# Substitutions in a minibinder for the HigA antidote protein

The target was the HigA family addiction module antidote protein.

Target sequence: MFTLQKPMHPGEFIREVYLEPLELQIGTFAEKLGVDTSTVSRLVNQKADLSYEMALRLSKALGRSADSWMKMQIAYGLYRAQDKVNLEEVEVVYRPRNLDAPEKQVHEFYENI

Starting binder: GAEEMLAAIKDVAENGTDDPDKLRKEIKRQYLKTKEARKKWTPAQKKAYKSLMRRVIPKLQKLLD

Computed backbone of the complex, before any changes:
């Protein structure tokens, strides 16, 4: 089932869950993260995607694993990309037909690539 | 008053939903609802607010992981 709701941008999540409730200023947060204030500003204003480096910094500063932070960015990025990609121009290369024996079909597909 | 608003946040921390979207929206609602009042709260009341919010946020983090 595809997502019916827009996933939250990681910057919006950071602002609403951490910065606003804890009254943490962007400048102070940037200092704790070891980055320029503009870097945090672009992220929390949804002007920049979450980078791998920033996910690691957030993991130490706020908790959650870096993987959890990146999962949020991946969901947002895929949602945004849906409207930009024309899947009608994409041809199927492999389509599993027999779900009763998926191991056999996966093996066959692997050998034919 | 402050006591009623702080009690509402305590209720979210202790009895809040297990639905992460609803919990996130509740955190935002409590922040917005108390925003102007918090400017007039005593230092003790402001400290209580932050303490309660620090208890709610990890609950949301656990639900998202």
């Amino acid at each position: 089932m595809f997502t019916l709701q827009k996933p939250m941008h990681p910057g919006e999540f950071i602002r609403e869950v951490y910065l606003e409730p804890l009254e943490l200023q962007i400048g102070t947060f940037a200092e704790k993260l070891g980055v320029d204030t503009s870097t945090v500003s672009r992220l929390v204003n949804q002007k920049a995607d979450l980078s791998y480096e920033m996910a690691l910094r957030l993991s130490k500063a706020l908790g959650r694993s870096a993987d959890s932070w990146m999962k949020m960015q991946i969901a947002y990025g895929l949602y945004r990309a849906q409207d930009k990609v024309n899947l009608e121009e994409v041809e199927v290369v492999y389509r599993p037909r027999n779900l009763d024996a998926p191991e056999k079909q996966v093996h066959e597909f692997y050998e034919n690539i | 008053g402050a006591e009623e608003m702080l009690a509402a946040i305590k209720d979210v921390a202790e009895n809040g939903t297990d639905d992460p979207d609803k919990l996130r929206k509740e955190i935002k609602r409590q922040y917005l609802k108390t925003k102007e009042a918090r400017k007039k709260w005593t230092p003790a009341q402001k400290k209580a607010y932050k303490s309660l919010m620090r208890r709610v946020i990890p609950k949301l983090q656990k639900l998202l992981d």

All structures and binding effects described here were predicted by computation, not measured at the bench.

## Contacts from the second and third helices

The R24Q design was compared with its parent, the best design so far (here the starting binder), and its predicted binding was worse. Arg24, in the binder's second helix, had lain against the target's Met8, Phe13 and Val17 and formed a salt bridge with Glu16. Glutamine is shorter and uncharged, and the variant could not be placed reliably on the target.

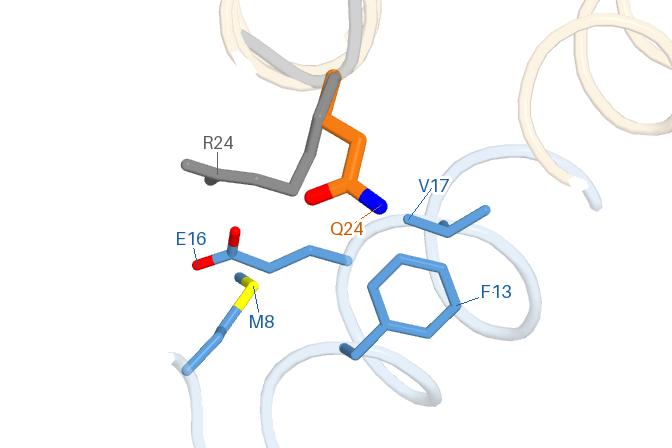
R24Q overlaid on the parent's pose, with the old side chain gray, the new one orange, and target Met8, Phe13, Glu16 and Val17 blue. These views use one predicted model apiece and draw its polar contacts as dashes; the description keeps to bonds found in a majority of the models.

With L60R applied, predicted binding was reduced. Leu60, in the binder's third helix, had rested on the target's Val17. The arginine design had no dependable pose, perhaps because a long, charged side chain suits this hydrophobic spot poorly.

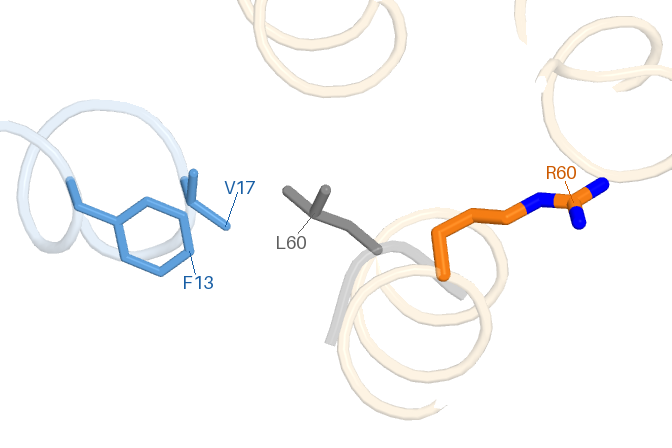
L60R overlaid on the parent's pose, near target Phe13 and Val17.

Introduced into the binder, R24V lowered the computed affinity, and again the pose was uncertain. Valine is hydrophobic, but it probably lacked the reach to cover the target's Met8, Phe13 and Val17, and it offered no charge to Glu16.

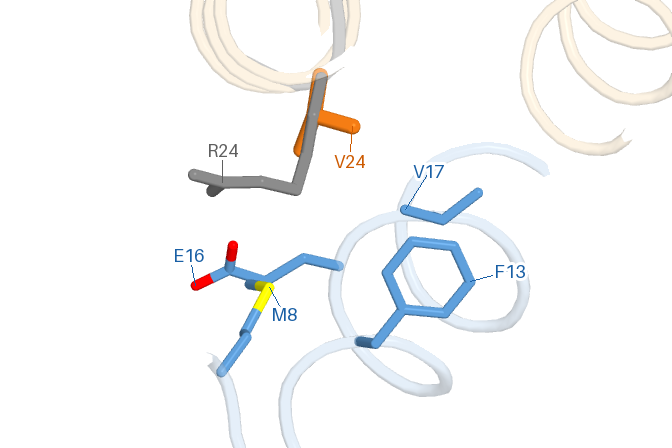
R24V overlaid on the parent's pose, with target Met8, Phe13, Glu16 and Val17.

## Around the target's Leu22 and Glu23

When K50E was made, the binder was expected to bind about equally well, and the parent was retained. Lys50, in the third helix, had lain against the target's Glu23 and formed a salt bridge with it. Glu50 made no lasting contact, and the binder's Tyr49 stopped packing against target Pro21. That a charge reversal cost so little suggests this salt bridge contributed little overall.

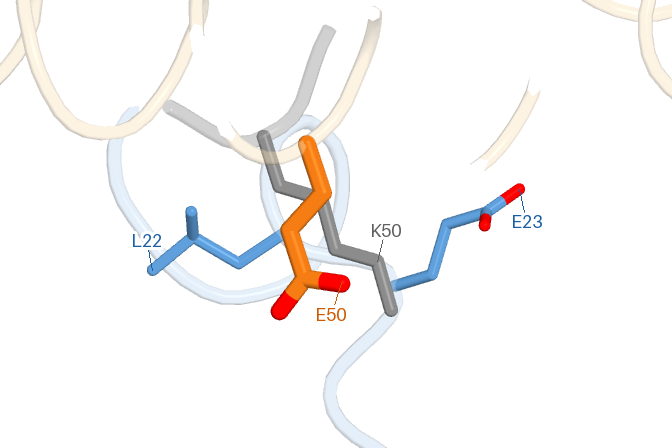
K50E beside target Leu22 and Glu23.

R38H weakened binding in the model. Arg38, in the binder's second helix, had also formed a salt bridge with target Glu23, and the histidine design could not be positioned with confidence. Histidine is shorter and mostly neutral, so Arg38 may have been the more useful partner for that acid.

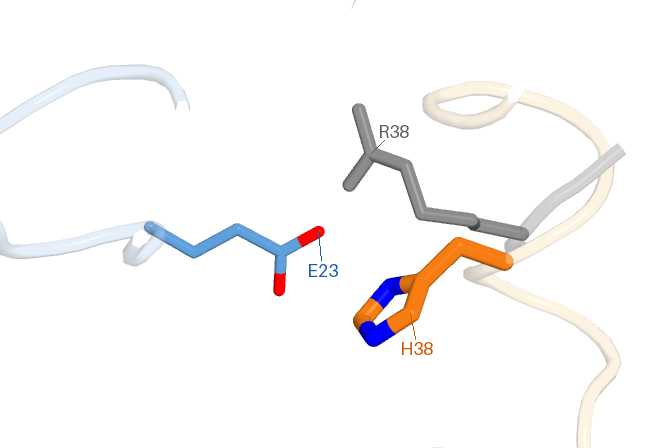
R38H near target Glu23.

Carrying K50L, the binder was predicted to bind better, and this design became the parent. Leu50 gave up the lysine's contacts with target Glu23 and settled against the neighboring Leu22. A hydrophobic contact was apparently worth more here than an ion pair, which must compete with water.

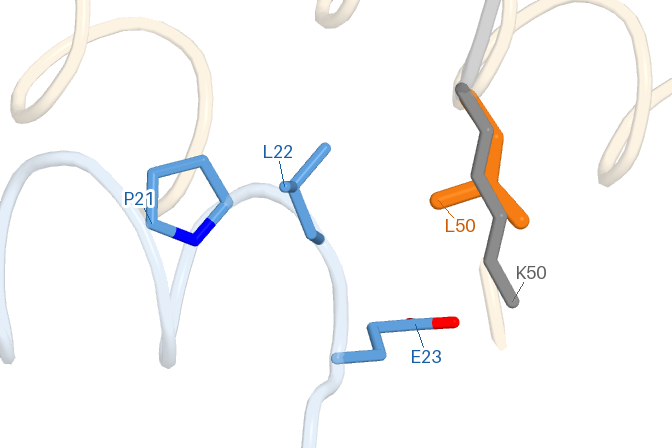
K50L with target Pro21, Leu22 and Glu23.

## The C-terminal end of the third helix

The L64D design was set against the new parent, and its modelled binding was worse. The binder's Leu64 had packed against target Phe13 and Arg64, whereas aspartate held no stable contact. The pose shifted, and the binder's Ile27, Tyr31 and Tyr49 each lost an interaction with target Pro21. Leu64 thus seemed to help seat the whole binder.

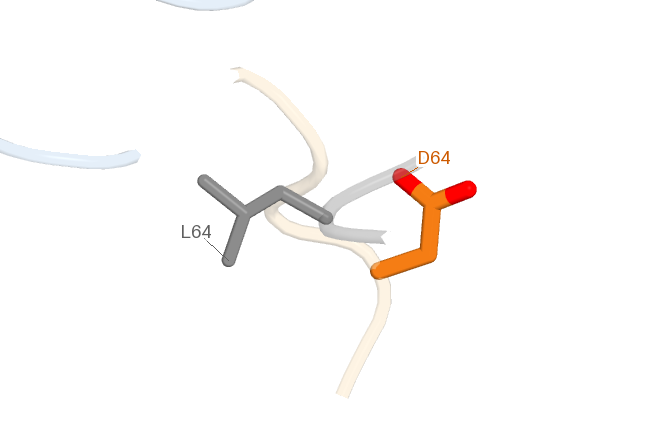
L64D with the old binder overlaid on the new pose, and no target residue close enough to draw.

With Q61E applied, computed binding was enhanced, and the substitution was carried forward. Like the glutamine, the binder's Glu61 hydrogen-bonded to target Tyr18 and lay against Tyr18 and Arg64. Its backbone hydrogen bond moved from target Leu62 to Gly63, which it now also packed against. A carboxylate is a strong hydrogen-bond acceptor, which may suit this loop, and the nearby positive Arg64 may have helped.

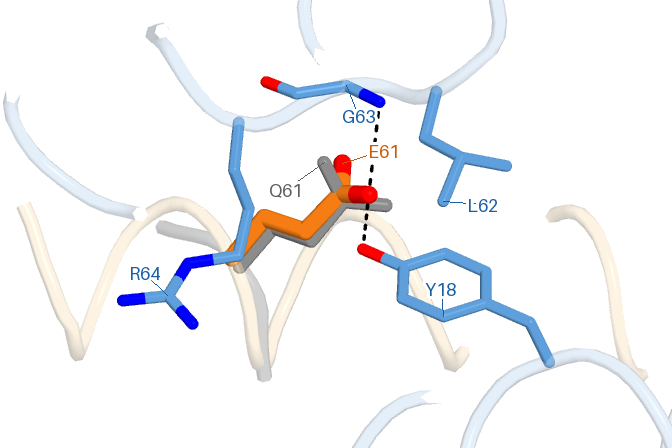
Q61E among target Tyr18, Leu62, Gly63 and Arg64.

P58E improved the predicted affinity and joined K50L and Q61E in the parent. Neither proline nor glutamate at this third-helix position made a persistent contact with the target, but the backbone of binder Leu64 gained a hydrogen bond to target Ser68. Proline disrupts helical hydrogen bonding, so replacing it may have let the end of the helix sit better.

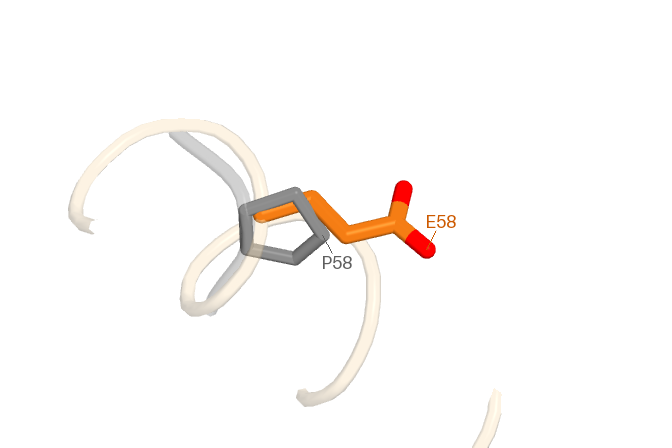
P58E, with no target residue close enough to draw.

When E61M was made, the binder was expected to bind worse, so Glu61 stayed. Methionine packed against target Phe13, Tyr18, Arg64 and Trp69, and the binder's Arg54 gained contact with target Leu22. However, the hydrogen bonds to Tyr18 and the Gly63 backbone disappeared. Extra hydrophobic contact apparently could not repay the loss of those polar interactions.

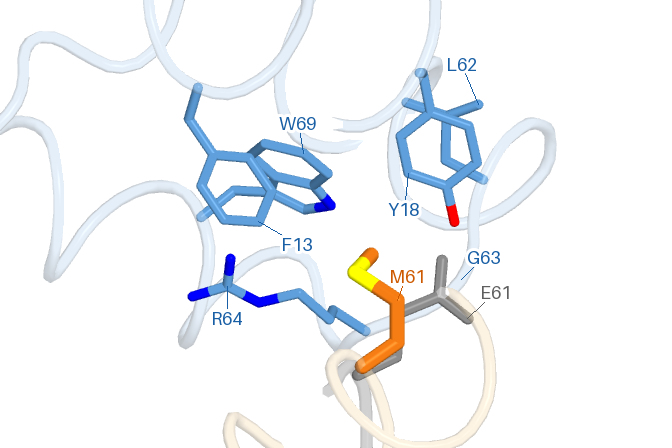
E61M with target Phe13, Tyr18, Leu62, Gly63, Arg64 and Trp69.

## The second helix and the target's Phe13 to Pro21 stretch

K28R left modelled binding essentially as it was and was not adopted. Both side chains at this binder position lay against target Glu16, but arginine formed its salt bridge with Glu20 where lysine had used Glu16. Either acid seemed an adequate partner for a long, positive residue.

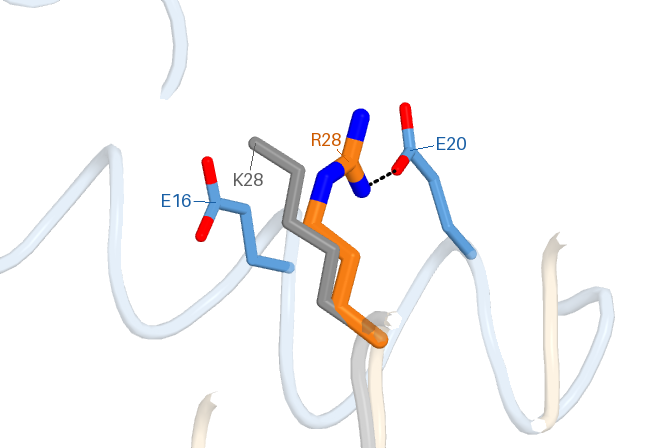
K28R with target Glu16 and Glu20.

Carrying Y31K, the binder was predicted to bind far worse than the parent. Lys31 still touched target Glu20 and Pro21, as the tyrosine had, and even added a salt bridge to Glu20. Elsewhere, binder Lys28 stopped packing against target Glu16, and binder Leu64 lost its backbone hydrogen bond to target Ser68. The broad, rigid ring probably steadied the interface in a way that a flexible lysine could not.

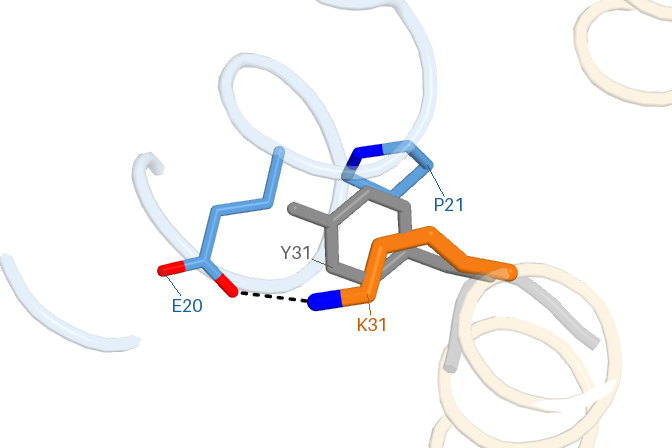
Y31K against target Glu20 and Pro21.

The D21E design was judged about equivalent to the parent in predicted binding and was not kept. Neither acid at this second-helix position engaged the target consistently, so a slightly longer side chain had little to alter.

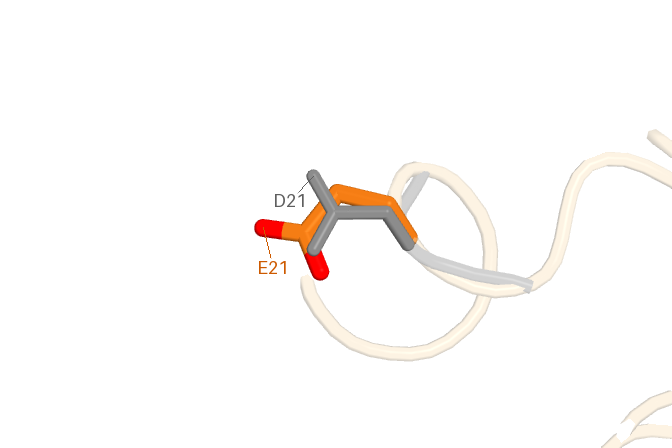
D21E, with no target residue near enough to show.

With I27P applied, computed binding was sharply reduced. The binder's Ile27 had rested on target Pro21, and the variant had no trustworthy pose. Proline probably both removed that contact and distorted the second helix, which carries several other interface residues.

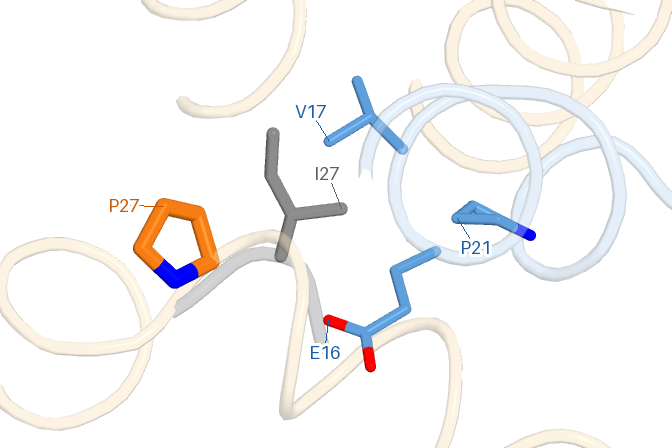
I27P overlaid on the parent's pose, near target Glu16, Val17 and Pro21.

Introduced into the binder, R24N compromised the predicted affinity. Asparagine only grazed target Met8, Phe13 and Val17 and made no salt bridge with Glu16. Like glutamine and valine, it was both shorter than arginine and neutral, so these designs could not separate the value of length from that of charge.

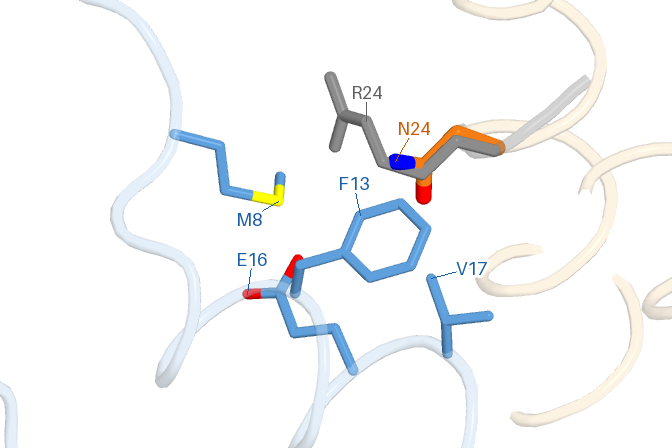
R24N with target Met8, Phe13, Glu16 and Val17.

## The third helix and its flanks

When L50M was made, the binder was expected to bind about as well as the parent, which kept its leucine. Met50 preserved the contact with target Leu22 and also reached Glu23. This fitted the idea that hydrophobic packing on Leu22 was what counted here, with exact shape less important.

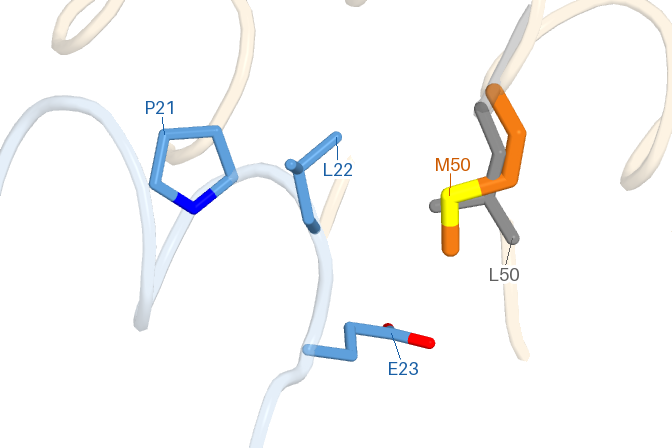
L50M beside target Pro21, Leu22 and Glu23.

D65Q made little difference to modelled binding and was not carried forward. Asp65, the binder's terminal residue, had lain against target Arg64 and hydrogen-bonded to Ser68 and the backbone of Ser65. Glutamine merely brushed target Gly63 and Ser65. The contacts did not explain the unchanged outcome, though chain ends are often mobile and may contribute little.

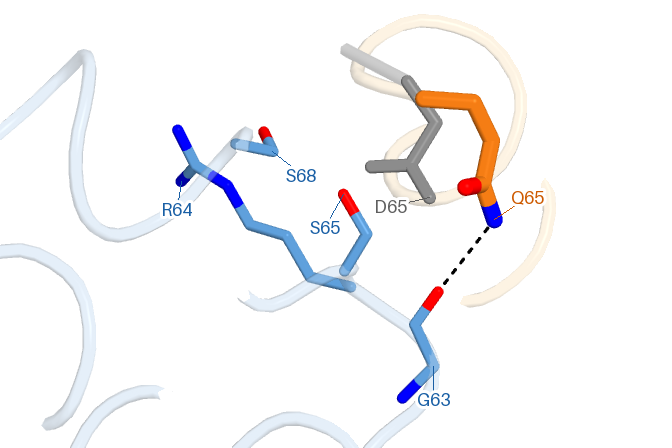
D65Q near target Gly63, Arg64, Ser65 and Ser68.

Carrying I57Y, the binder was predicted to bind far worse. Ile57, in its third helix, had nestled among target Val17, Tyr18 and Leu22, and the tyrosine design could not be placed with any assurance. The larger ring and its hydroxyl probably did not fit this snug hydrophobic site.

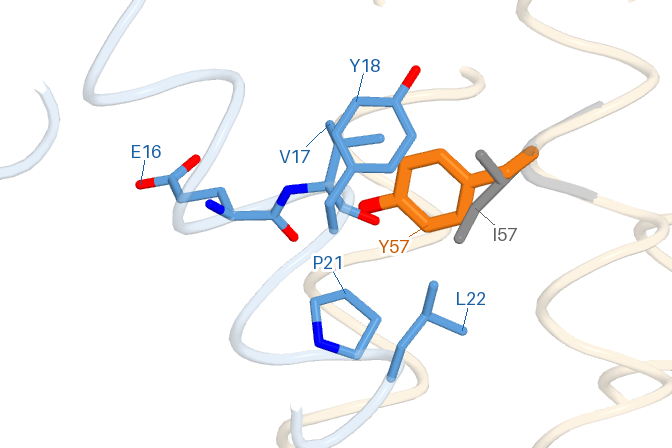
I57Y overlaid on the parent's pose, with target Glu16, Val17, Tyr18, Pro21 and Leu22.

The K40S design was judged about level with the parent in computed binding, and the parent stood. Neither lysine nor serine at this second-helix position held a contact with the target, which likely explains the indifference.

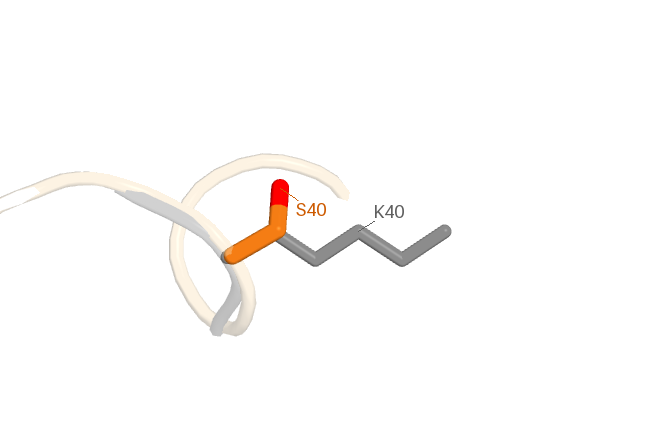
K40S, with no target residue close enough to draw.

## What the target wants from a binder

The best design was K50L/P58E/Q61E. Its predicted binding was far better than that of the starting binder, and its interface was modelled with confidence.

Final binder: GAEEMLAAIKDVAENGTDDPDKLRKEIKRQYLKTKEARKKWTPAQKKAYLSLMRRVIEKLEKLLD

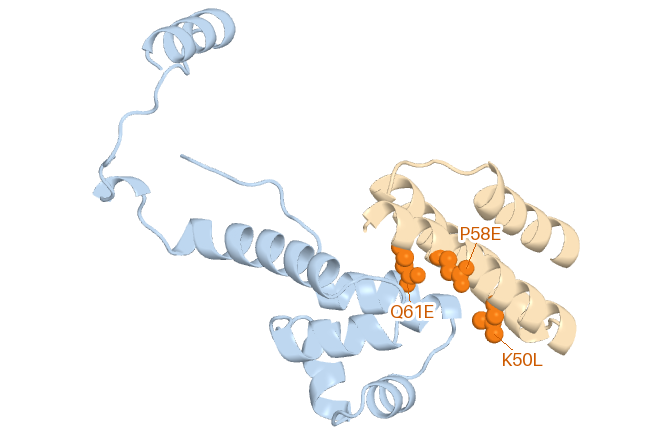
The whole final complex, with the target pale blue, the binder pale orange, and the K50L/P58E/Q61E side chains as orange spheres.

The predictions favored covering the target's Phe13, Val17, Tyr18 and Leu22 with aliphatic side chains from the binder's third helix: leucine or methionine at 50, isoleucine at 57, and leucine at 60 and 64. Target Pro21 was held by the binder's Ile27, Tyr31 and Tyr49, with the ring at 31 much preferred to lysine.

Among polar contacts, the predictions favored arginine at binder position 24, spanning hydrophobic surface and pairing with target Glu16, and at 38, pairing with Glu23. Lysine or arginine served at binder position 28. Position 61 did best with glutamate, hydrogen-bonded to target Tyr18 and the Gly63 backbone, and position 58 did better with glutamate than proline. Binder positions 21, 40 and 65 tolerated the substitutions tried.

The predictions argued against charge at binder positions 60 and 64, a bulky ring at 57, proline within the contacting helices, and shorter, neutral residues at 24 and 38. They also cautioned against treating every new contact as progress, since an added salt bridge at 31 and added packing at 61 each came with weaker predicted binding.